The binder covers a patch of a bacterial RidA family protein made of helices and an adjoining loop, where charged and hydrophobic side chains lie close together. It is a 113-residue nanobody, numbered sequentially along its chain rather than by an antibody scheme. All structures here are computed, and every verdict on binding comes from a prediction, not a measurement.

Target sequence: MSQAVRIGRQVYLSGQVALDERGEKVGPGDAEAQVRQIFRNIERLLEQAGAGLEDVALLTCYLTDAAHFPAYSAVKKEIFPGEAPAGTTVIVAGLLDPHFLLEVEVVASLD

Starting nanobody: QVQLQESGGGLVQAGGSLRLSCAASGNTSGLYAMGWYRQAPGKEREFVAAIDTGGSTVYADSVKGRFTISRDNAKNTVYLQMNSLKPEDTAVYYCASTLREYWGQGTQVTVSS

Folding the sequences together gives this model.
Amino acid sequence: MSQAVRIGRQVYLSGQVALDERGEKVGPGDAEAQVRQIFRNIERLLEQAGAGLEDVALLTCYLTDAAHFPAYSAVKKEIFPGEAPAGTTVIVAGLLDPHFLLEVEVVASLD
Amino acid sequence: QVQLQESGGGLVQAGGSLRLSCAASGNTSGLYAMGWYRQAPGKEREFVAAIDTGGSTVYADSVKGRFTISRDNAKNTVYLQMNSLKPEDTAVYYCASTLREYWGQGTQVTVSS
């Protein structure tokens, strides 16, 4: 399964979770640390596809608990000080590994 | 890899001003949003301000109206203009990417009453 697919001027990322570059889990019980790691993964994948965080059009966030939303919201505001990308945030029954408190799916658009 | 270097800290009287600079070097192509964070003795590091490559900014409530973040993309440098300083602003100030992957070594700001 590809982590990123580019079709024309659109880039689609597979959902990102708090795994670092070595595939190690980050931030047990720490929503803020997991959000930051997720966005580091997103930034790296976008760069490999010729895009950047400035090109993000849509963020879809899957939370395991509503209690994690404040961390997601706060970090997103720091990353996108201007107008934030379009977004959907939902609470799900769970992710495949219970270590992960959230997962983020991204669509980006190039000029 | 990216190196961040802060400068401009020092001792200042309450009500005074300082301007901090953060110069980025190395492979800076991935530095979309940069920020300033601070750590007072015995406290956790806290967010101060952030700016993206387009110049949009966000501030912590405690510094709004007193601090201004700016950037010069040509010089890969981010600035923090700190006005109306209070003793409560005393801290080590760190420049960092907002994803906290890259950090400077910090510059001390001390505000005397």
């Amino acid at each position: 399964m590809s982590q990123a697919v580019r079709i024309g001027r659109q880039v689609y990322l597979s959902g990102q979770v708090a795994l670092d570059e070595r595939g190690e889990k980050v931030g047990p019980g720490d929503a803020e640390a997991q959000v930051r790691q997720i966005f580091r993964n997103i930034e790296r994948l976008l760069e490999q596809a010729g895009a950047g965080l400035e090109d993000v059009a849509l963020l879809t966030c899957y939370l395991t608990d509503a209690a994690h939303f404040p961390a997601y919201s706060a970090v997103k505001k720091e990353i996108f000080p201007g107008e934030a990308p379009a977004g959907t945030t939902v609470i799900v029954a769970g992710l495949l590994d219970p270590h992960f408190l959230l997962e983020v799916e991204v669509v980006a658009s190039l000029d | 890899q990216v190196q961040l270097q802060e400068s401009g800290g020092g001792l200042v009287q309450a009500g005074g001003s300082l301007r901090l600079s953060c110069a980025a070097s190395g492979n800076t192509s991935g530095l979309y949003a940069m920020g300033w964070y601070r750590q007072a003795p015995g406290k956790e590091r806290e967010f101060v301000a952030a700016i993206d490559t387009g110049g949009s900014t966000v501030y912590a409530d405690s510094v709004k109206g007193r601090f201004t973040i700016s950037r010069d993309n040509a010089k890969n440098t981010v600035y923090l203009q700190m006005n109306s300083l209070k003793p409560e602003d005393t801290a080590v100030y760190y420049c960092a990417s907002t994803l906290r992957e890259y950090w400077g070594q910090g510059t001390q700001v001390t505000v005397s009453s």

At the outset, the binder's CDR1 meets target L53, E54 and F80, its CDR2 lies against K77 and P81, and its CDR3 reaches the stretch from E32 to E43, plus E78 and I79. Framework residues Y37 and F47 also contact target E78. Changes always refer to the binder, and each candidate is compared with the current lead, initially this design.

## Candidate 1

In CDR2, T53 has no steady contact and S56 rests on target P81. What does T53R+S56G do?

It scores above the start and becomes the current lead. R53 forms a salt bridge with target E54, G56 only grazes P81 and G82, and binder D52 gains a hydrogen bond to the G82 backbone. The charge pair is a plausible reason, though the glycine may contribute.

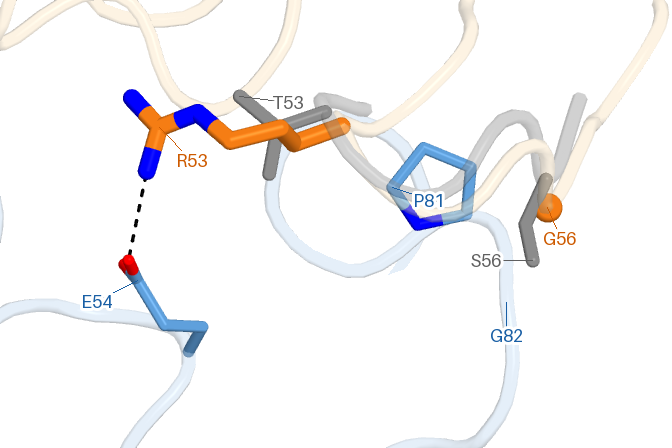
T53R+S56G near target E54, P81 and G82, with old side chains gray, new ones orange and target residues blue. Only one of the repeated predictions is pictured each time, with dashes for its possible hydrogen bonds; the text follows the consensus of the predictions, so the two can differ.

## Candidate 2

V58 lies against target K77 and P81. In CDR3, T98 touches E78 and hydrogen-bonds to R36 through its backbone, while E101 sits against R40, near the like-charged E43. How does V58A+T98V+E101G fare?

The combination is predicted to be advantageous and is carried forward. A58 and V98 keep the old contacts, V98 adds target I79, and G101 has no steady partner. Binder R100 loses its salt bridge to target E32 and now pairs with E43 and E47. Added hydrophobic contact and relief of charge repulsion may both help.

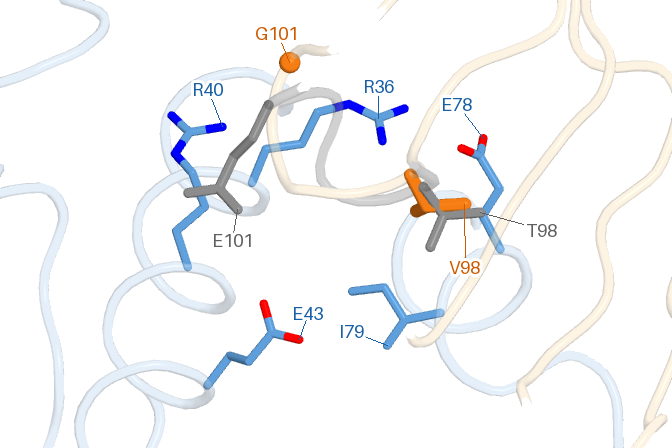
T98V and E101G with target R36, R40, E43, E78 and I79.

## Candidate 3

Binder Y32 covers target L53, E54 and I79, D52 touches P81, and R53 pairs with E54. Where does Y32F+D52N+R53T land?

Below the current lead. F32 and N52 keep their neighbors, and F32 adds target F80, but T53 makes no steady contact. The missing salt bridge is a likely cost.

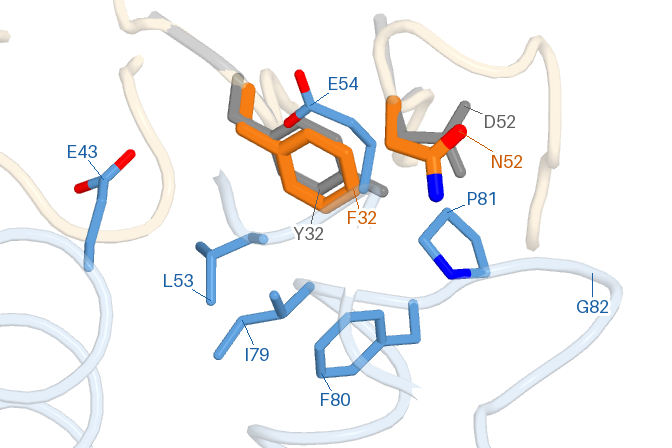
Y32F and D52N near target L53, E54, I79, F80 and P81.

## Candidate 4

D52 rests on target P81, G56 grazes the same loop, and CDR3's R100 bridges to E43 and E47. What follows from D52N+G56S+R100H?

The candidate scores far below the current lead. N52 hydrogen-bonds to the target's I79 backbone and S56 touches P81, while H100 contacts R40 and hydrogen-bonds to E43. Histidine, shorter and mostly neutral, probably cannot replace arginine between the glutamates.

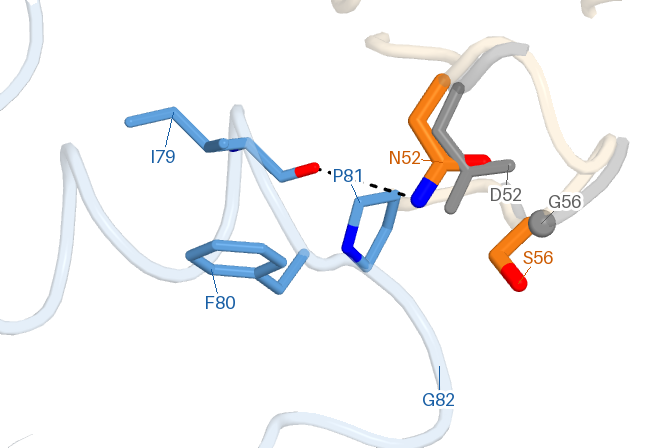
D52N and G56S beside target I79, F80, P81 and G82.

## Candidate 5

Y32 lies over target L53, E54 and I79, with R53 also engaging E54. How does Y32F+R53Q compare?

This pair is predicted to be damaging. F32 trades target I79 for F80, Q53 finds no steady partner, and CDR3 loses its backbone hydrogen bonds to R36 and R40. Glutamine is polar but uncharged, which may explain part of the drop.

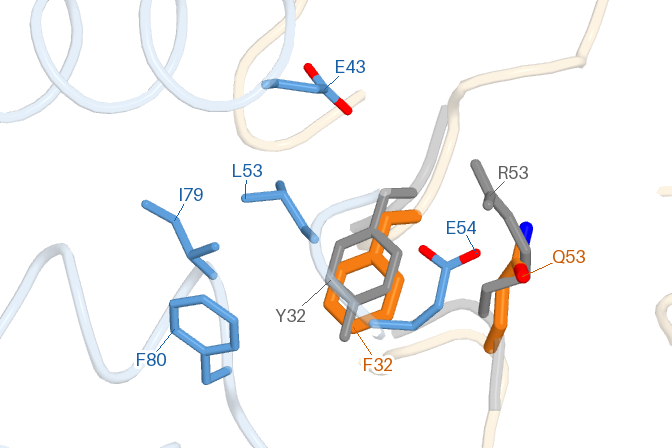
Y32F+R53Q near target L53, E54, I79 and F80.

## Candidate 6

A58 touches target K77 and P81, and V98 sits against E78 and I79. What happens when A58F+V98H puts rings at both positions?

The score falls far below the current lead's, and the prediction cannot place the binder reliably. Crowding is possible, but there are no dependable contacts to show it.

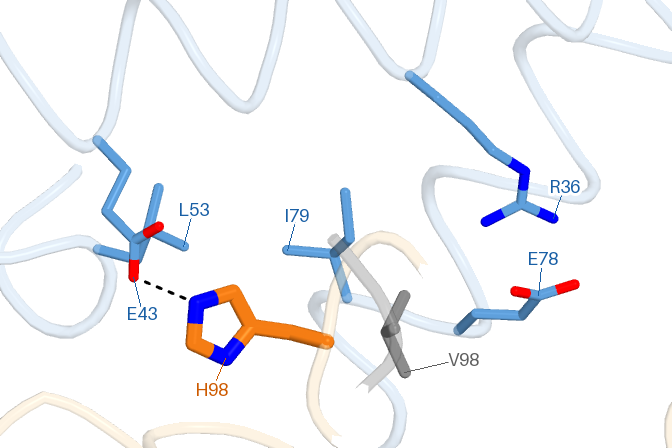
V98H with target R36, E78 and I79.

## Candidate 7

I51 skims target P81 and R53 pairs with E54. L99 nestles against F39 and I79, its backbone bonded to R40. What is the effect of I51V+R53H+L99Y?

It is predicted to be strongly damaging. V51 still skims P81, Y99 extends to target E43 and L53, and H53 loses the salt bridge. Tyrosine's wider reach evidently does not rescue the combination.

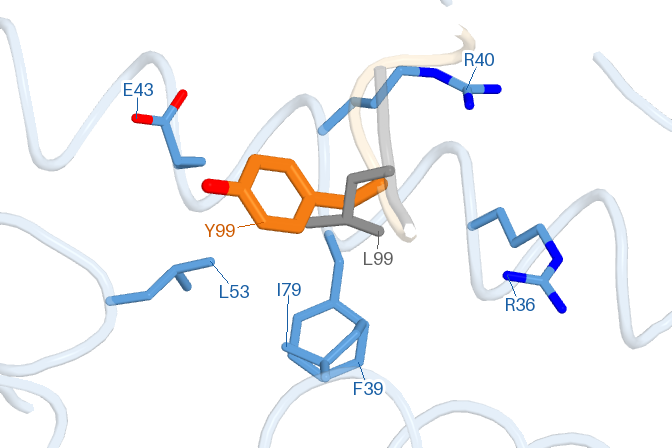
L99Y among target F39, R40, E43, L53 and I79.

## Candidate 8

V98 and L99 share target I79, and R100 pairs with E43 and E47. What comes of rewriting this CDR3 stretch as V98L+L99R+R100Y?

It scores far below the current lead, with no trustworthy binding arrangement. Putting a charge beside hydrophobic residues while removing one from beside the glutamates is a possible cause.

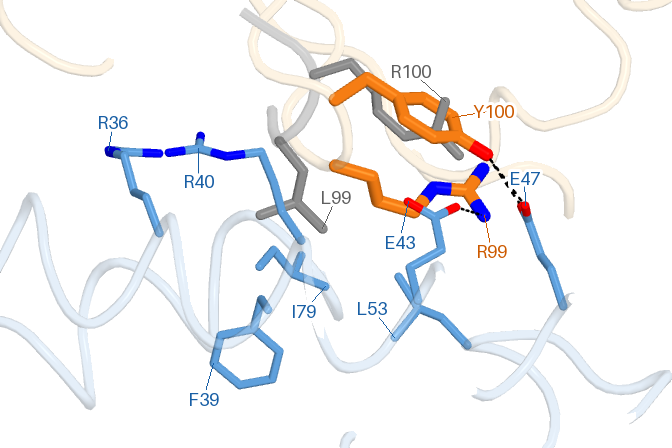
L99R and R100Y near target F39, E43, E47 and I79.

## Candidate 9

A58 contacts target K77 and P81, and L99 contacts F39 and I79. How does the more polar A58S+L99Q do?

The prediction is heavily damaging. S58 gains a hydrogen bond to the target's K77 backbone, but Q99 keeps only I79, and CDR3's backbone bonds to R36 and R40 disappear. An amide seems a poor substitute for leucine on this hydrophobic spot.

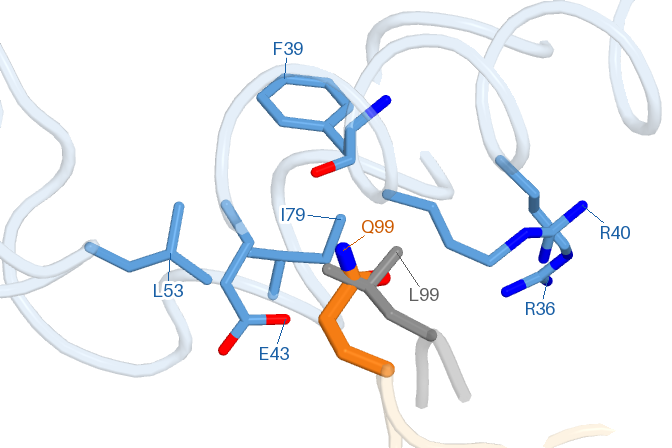
L99Q with target R36, F39, R40 and I79.

## Candidate 10

R53 bridges to target E54, while G56 hovers by P81 and G82. What does R53Q+G56S bring?

A score far below the current lead's. Q53 only brushes E54, and S56 settles on P81. The lost charge pair probably matters, and serine may also restrict a backbone shape that glycine permits.

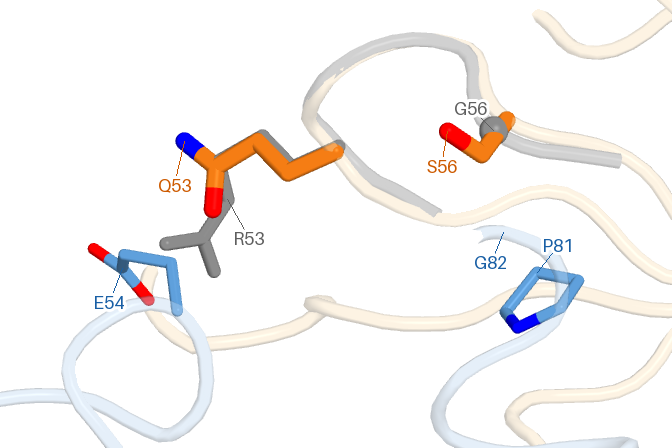
R53Q+G56S beside target E54, P81 and G82.

## Candidate 11

In CDR2, T57 grazes target P81 and G82, and Y59 makes a backbone hydrogen bond to K77. How does T57W+Y59A compare?

It scores above the current lead and replaces it. W57 still only grazes the loop, A59 has no steady contact, and binder A58 lets go of target K77. The contacts do not explain this gain.

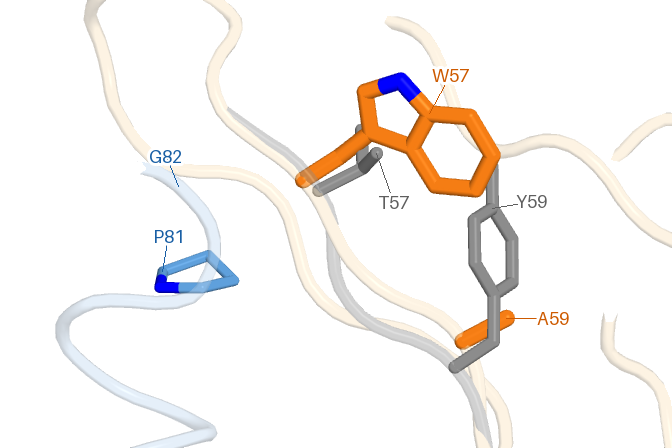
T57W+Y59A near target P81 and G82.

## Candidate 12

CDR1's A33 touches target I79, as does L99, which in the current lead also contacts R36 and F39. What does A33N+L99E do here?

It is predicted to be severely damaging, and no reliable complex emerges. Polar and charged groups would be costly to bury against I79, though that remains an inference.

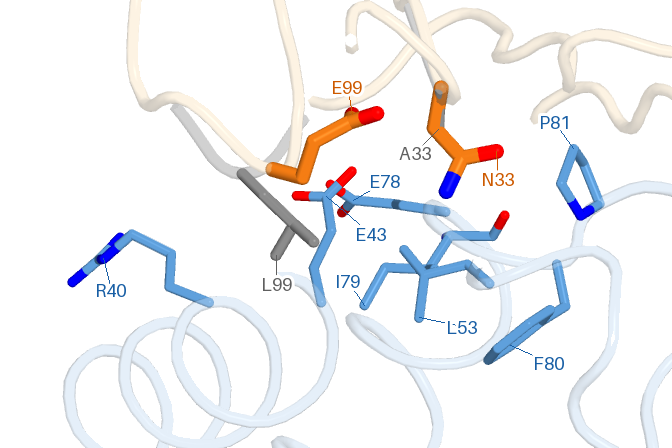
A33N+L99E laid onto the earlier design's pose, near target R40, E43 and I79.

## Candidate 13

A58 rests on target P81, and L99 on R36, F39 and I79. Where does A58E+L99Y fall?

Far below the current lead. E58 adds target K77, without a salt bridge, and Y99 spreads to R40, L53 and E43, hydrogen-bonding to the last. Binder Y32 shifts from I79 to F80, hinting that the larger ring disturbs its neighbors.

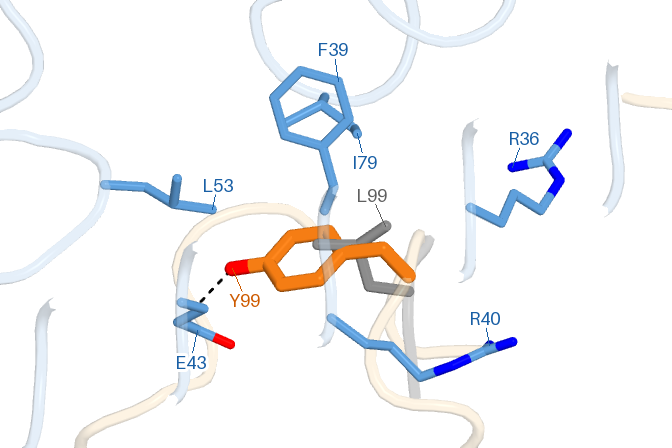
L99Y with target F39, R40, E43, L53 and I79.

## Candidate 14

In CDR1, G30 lightly touches target E43 and E47, and Y32 covers L53, E54 and I79. What results from G30L+Y32R?

The changes are predicted to be very damaging. L30 has no steady contact, while R32 gives up the tyrosine's contacts for a salt bridge with target E47. That bridge may not repay the loss of the ring's packing.

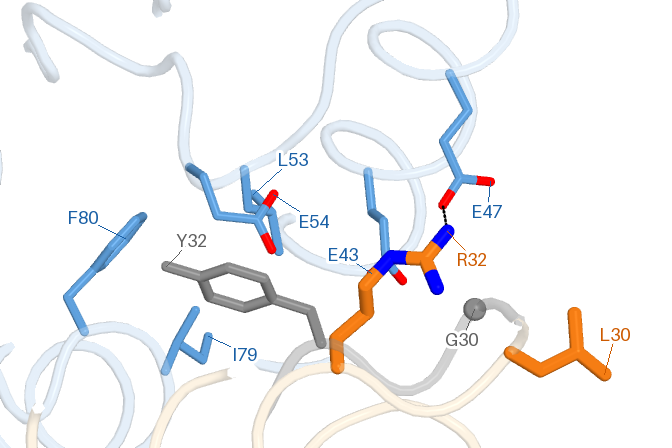
G30L+Y32R near target E43, E47, L53, E54 and I79.

## Candidate 15

R53 pairs with target E54, G56 skims P81 and G82, and R100 pairs with E43 and E47. How does R53S+G56K+R100K fare?

It scores far below the current lead. S53 loses E54, K56 touches G82, and K100 holds E47 alone. The binder's net charge is unchanged, suggesting that the placement of charge matters.

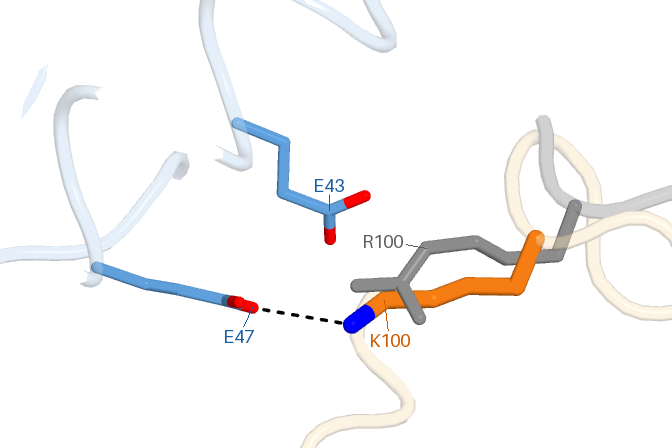
R100K with target E43 and E47.

## Candidate 16

V98 fits against target E78 and I79, and R53 meets E54. What happens with R53H+V98F?

The predicted damage is large. H53 has no steady partner, and F98 keeps target E78 and the backbone bond to R36 but loses I79. The ring may fit less well than valine, although the broken salt bridge could also account for the drop.

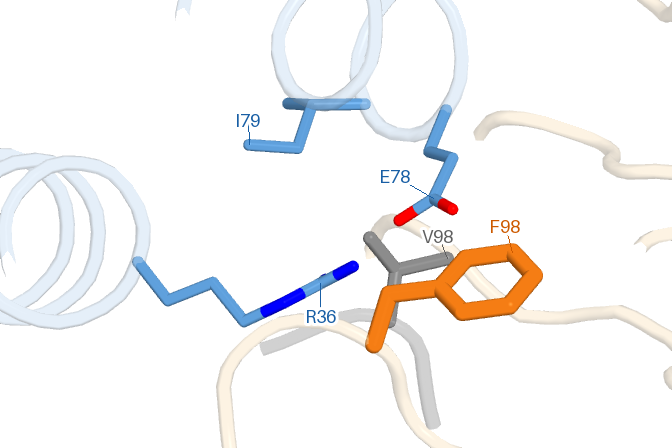
V98F beside target R36, E78 and I79.

## Candidate 17

G56 and W57 both lie at the fringe of target P81 and G82. What does restoring the starting residues, G56S+W57T, do?

The candidate scores below the current lead. S56 touches P81 and T57 grazes it, while binder A33 and V98 lose target I79 and binder A50 loses P81. These fringe positions may influence how the rest of the binder sits.

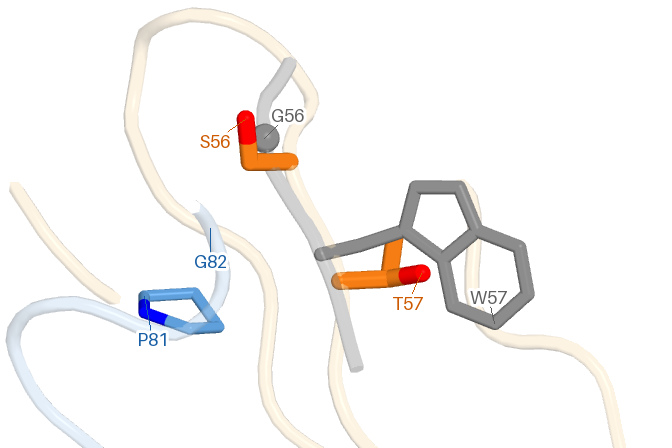
G56S+W57T near target P81 and G82.

## Candidate 18

W57 skims target P81 and G82, L99 contacts R36, F39 and I79, and R100 bridges to E43 and E47. How does W57T+L99Y+R100H turn out?

It scores far below the current lead. T57 skims the same loop and Y99 touches more of the target. Y99 and H100 both hydrogen-bond to E43, which probably does not make up for the lost salt bridges.

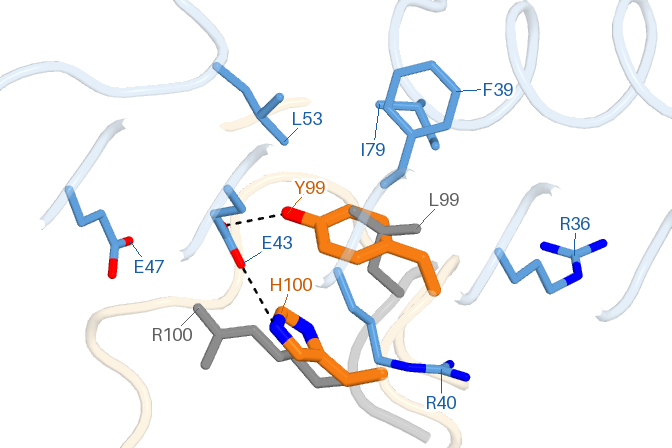
L99Y and R100H among target F39, R40, E43, E47 and I79.

## What the predictions favor

The best design is candidate 11, which carries T53R+S56G+T57W+V58A+Y59A+T98V+E101G. It scores far above the start, and its interface is predicted with confidence.

Final nanobody: QVQLQESGGGLVQAGGSLRLSCAASGNTSGLYAMGWYRQAPGKEREFVAAIDRGGGWAAADSVKGRFTISRDNAKNTVYLQMNSLKPEDTAVYYCASVLRGYWGQGTQVTVSS

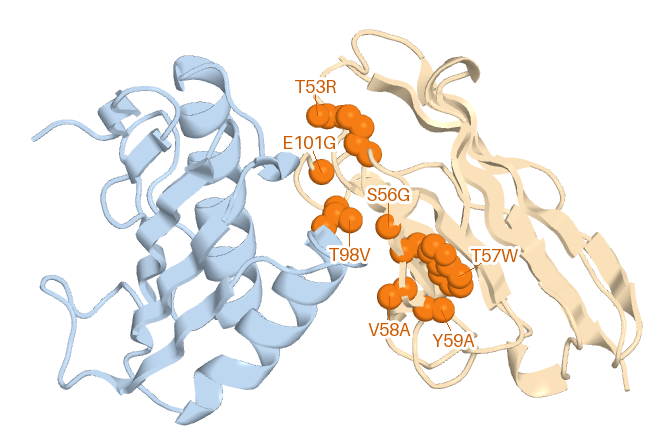
The final complex, with the target pale blue, the binder pale orange and side chains that differ from the start as orange spheres.

Changes always came in groups, so preferences at single positions are inferred. The predictions favor a hydrophobic center on target F39, L53 and I79, covered by the binder's Y32, a small A33, a compact V98 and leucine at 99. The backbones of V98 and L99 hydrogen-bond to target R36 and R40. Around this center, they favor arginine at binder 53 for target E54 and at 100 for E43 and E47, with no acid at 101.

Binder Y37 and F47 hold target E78, while A50, D52 and a small A58 lie against P81. G56, W57 and A59 belong to the favored design despite little direct contact.

The changes to avoid are those found in the low-scoring candidates: replacing either arginine, putting something larger at 98, placing a polar, charged or aromatic residue at 99, or trading the ring at 32 for a charge. On this surface, extra contacts alone do not mean better predicted binding.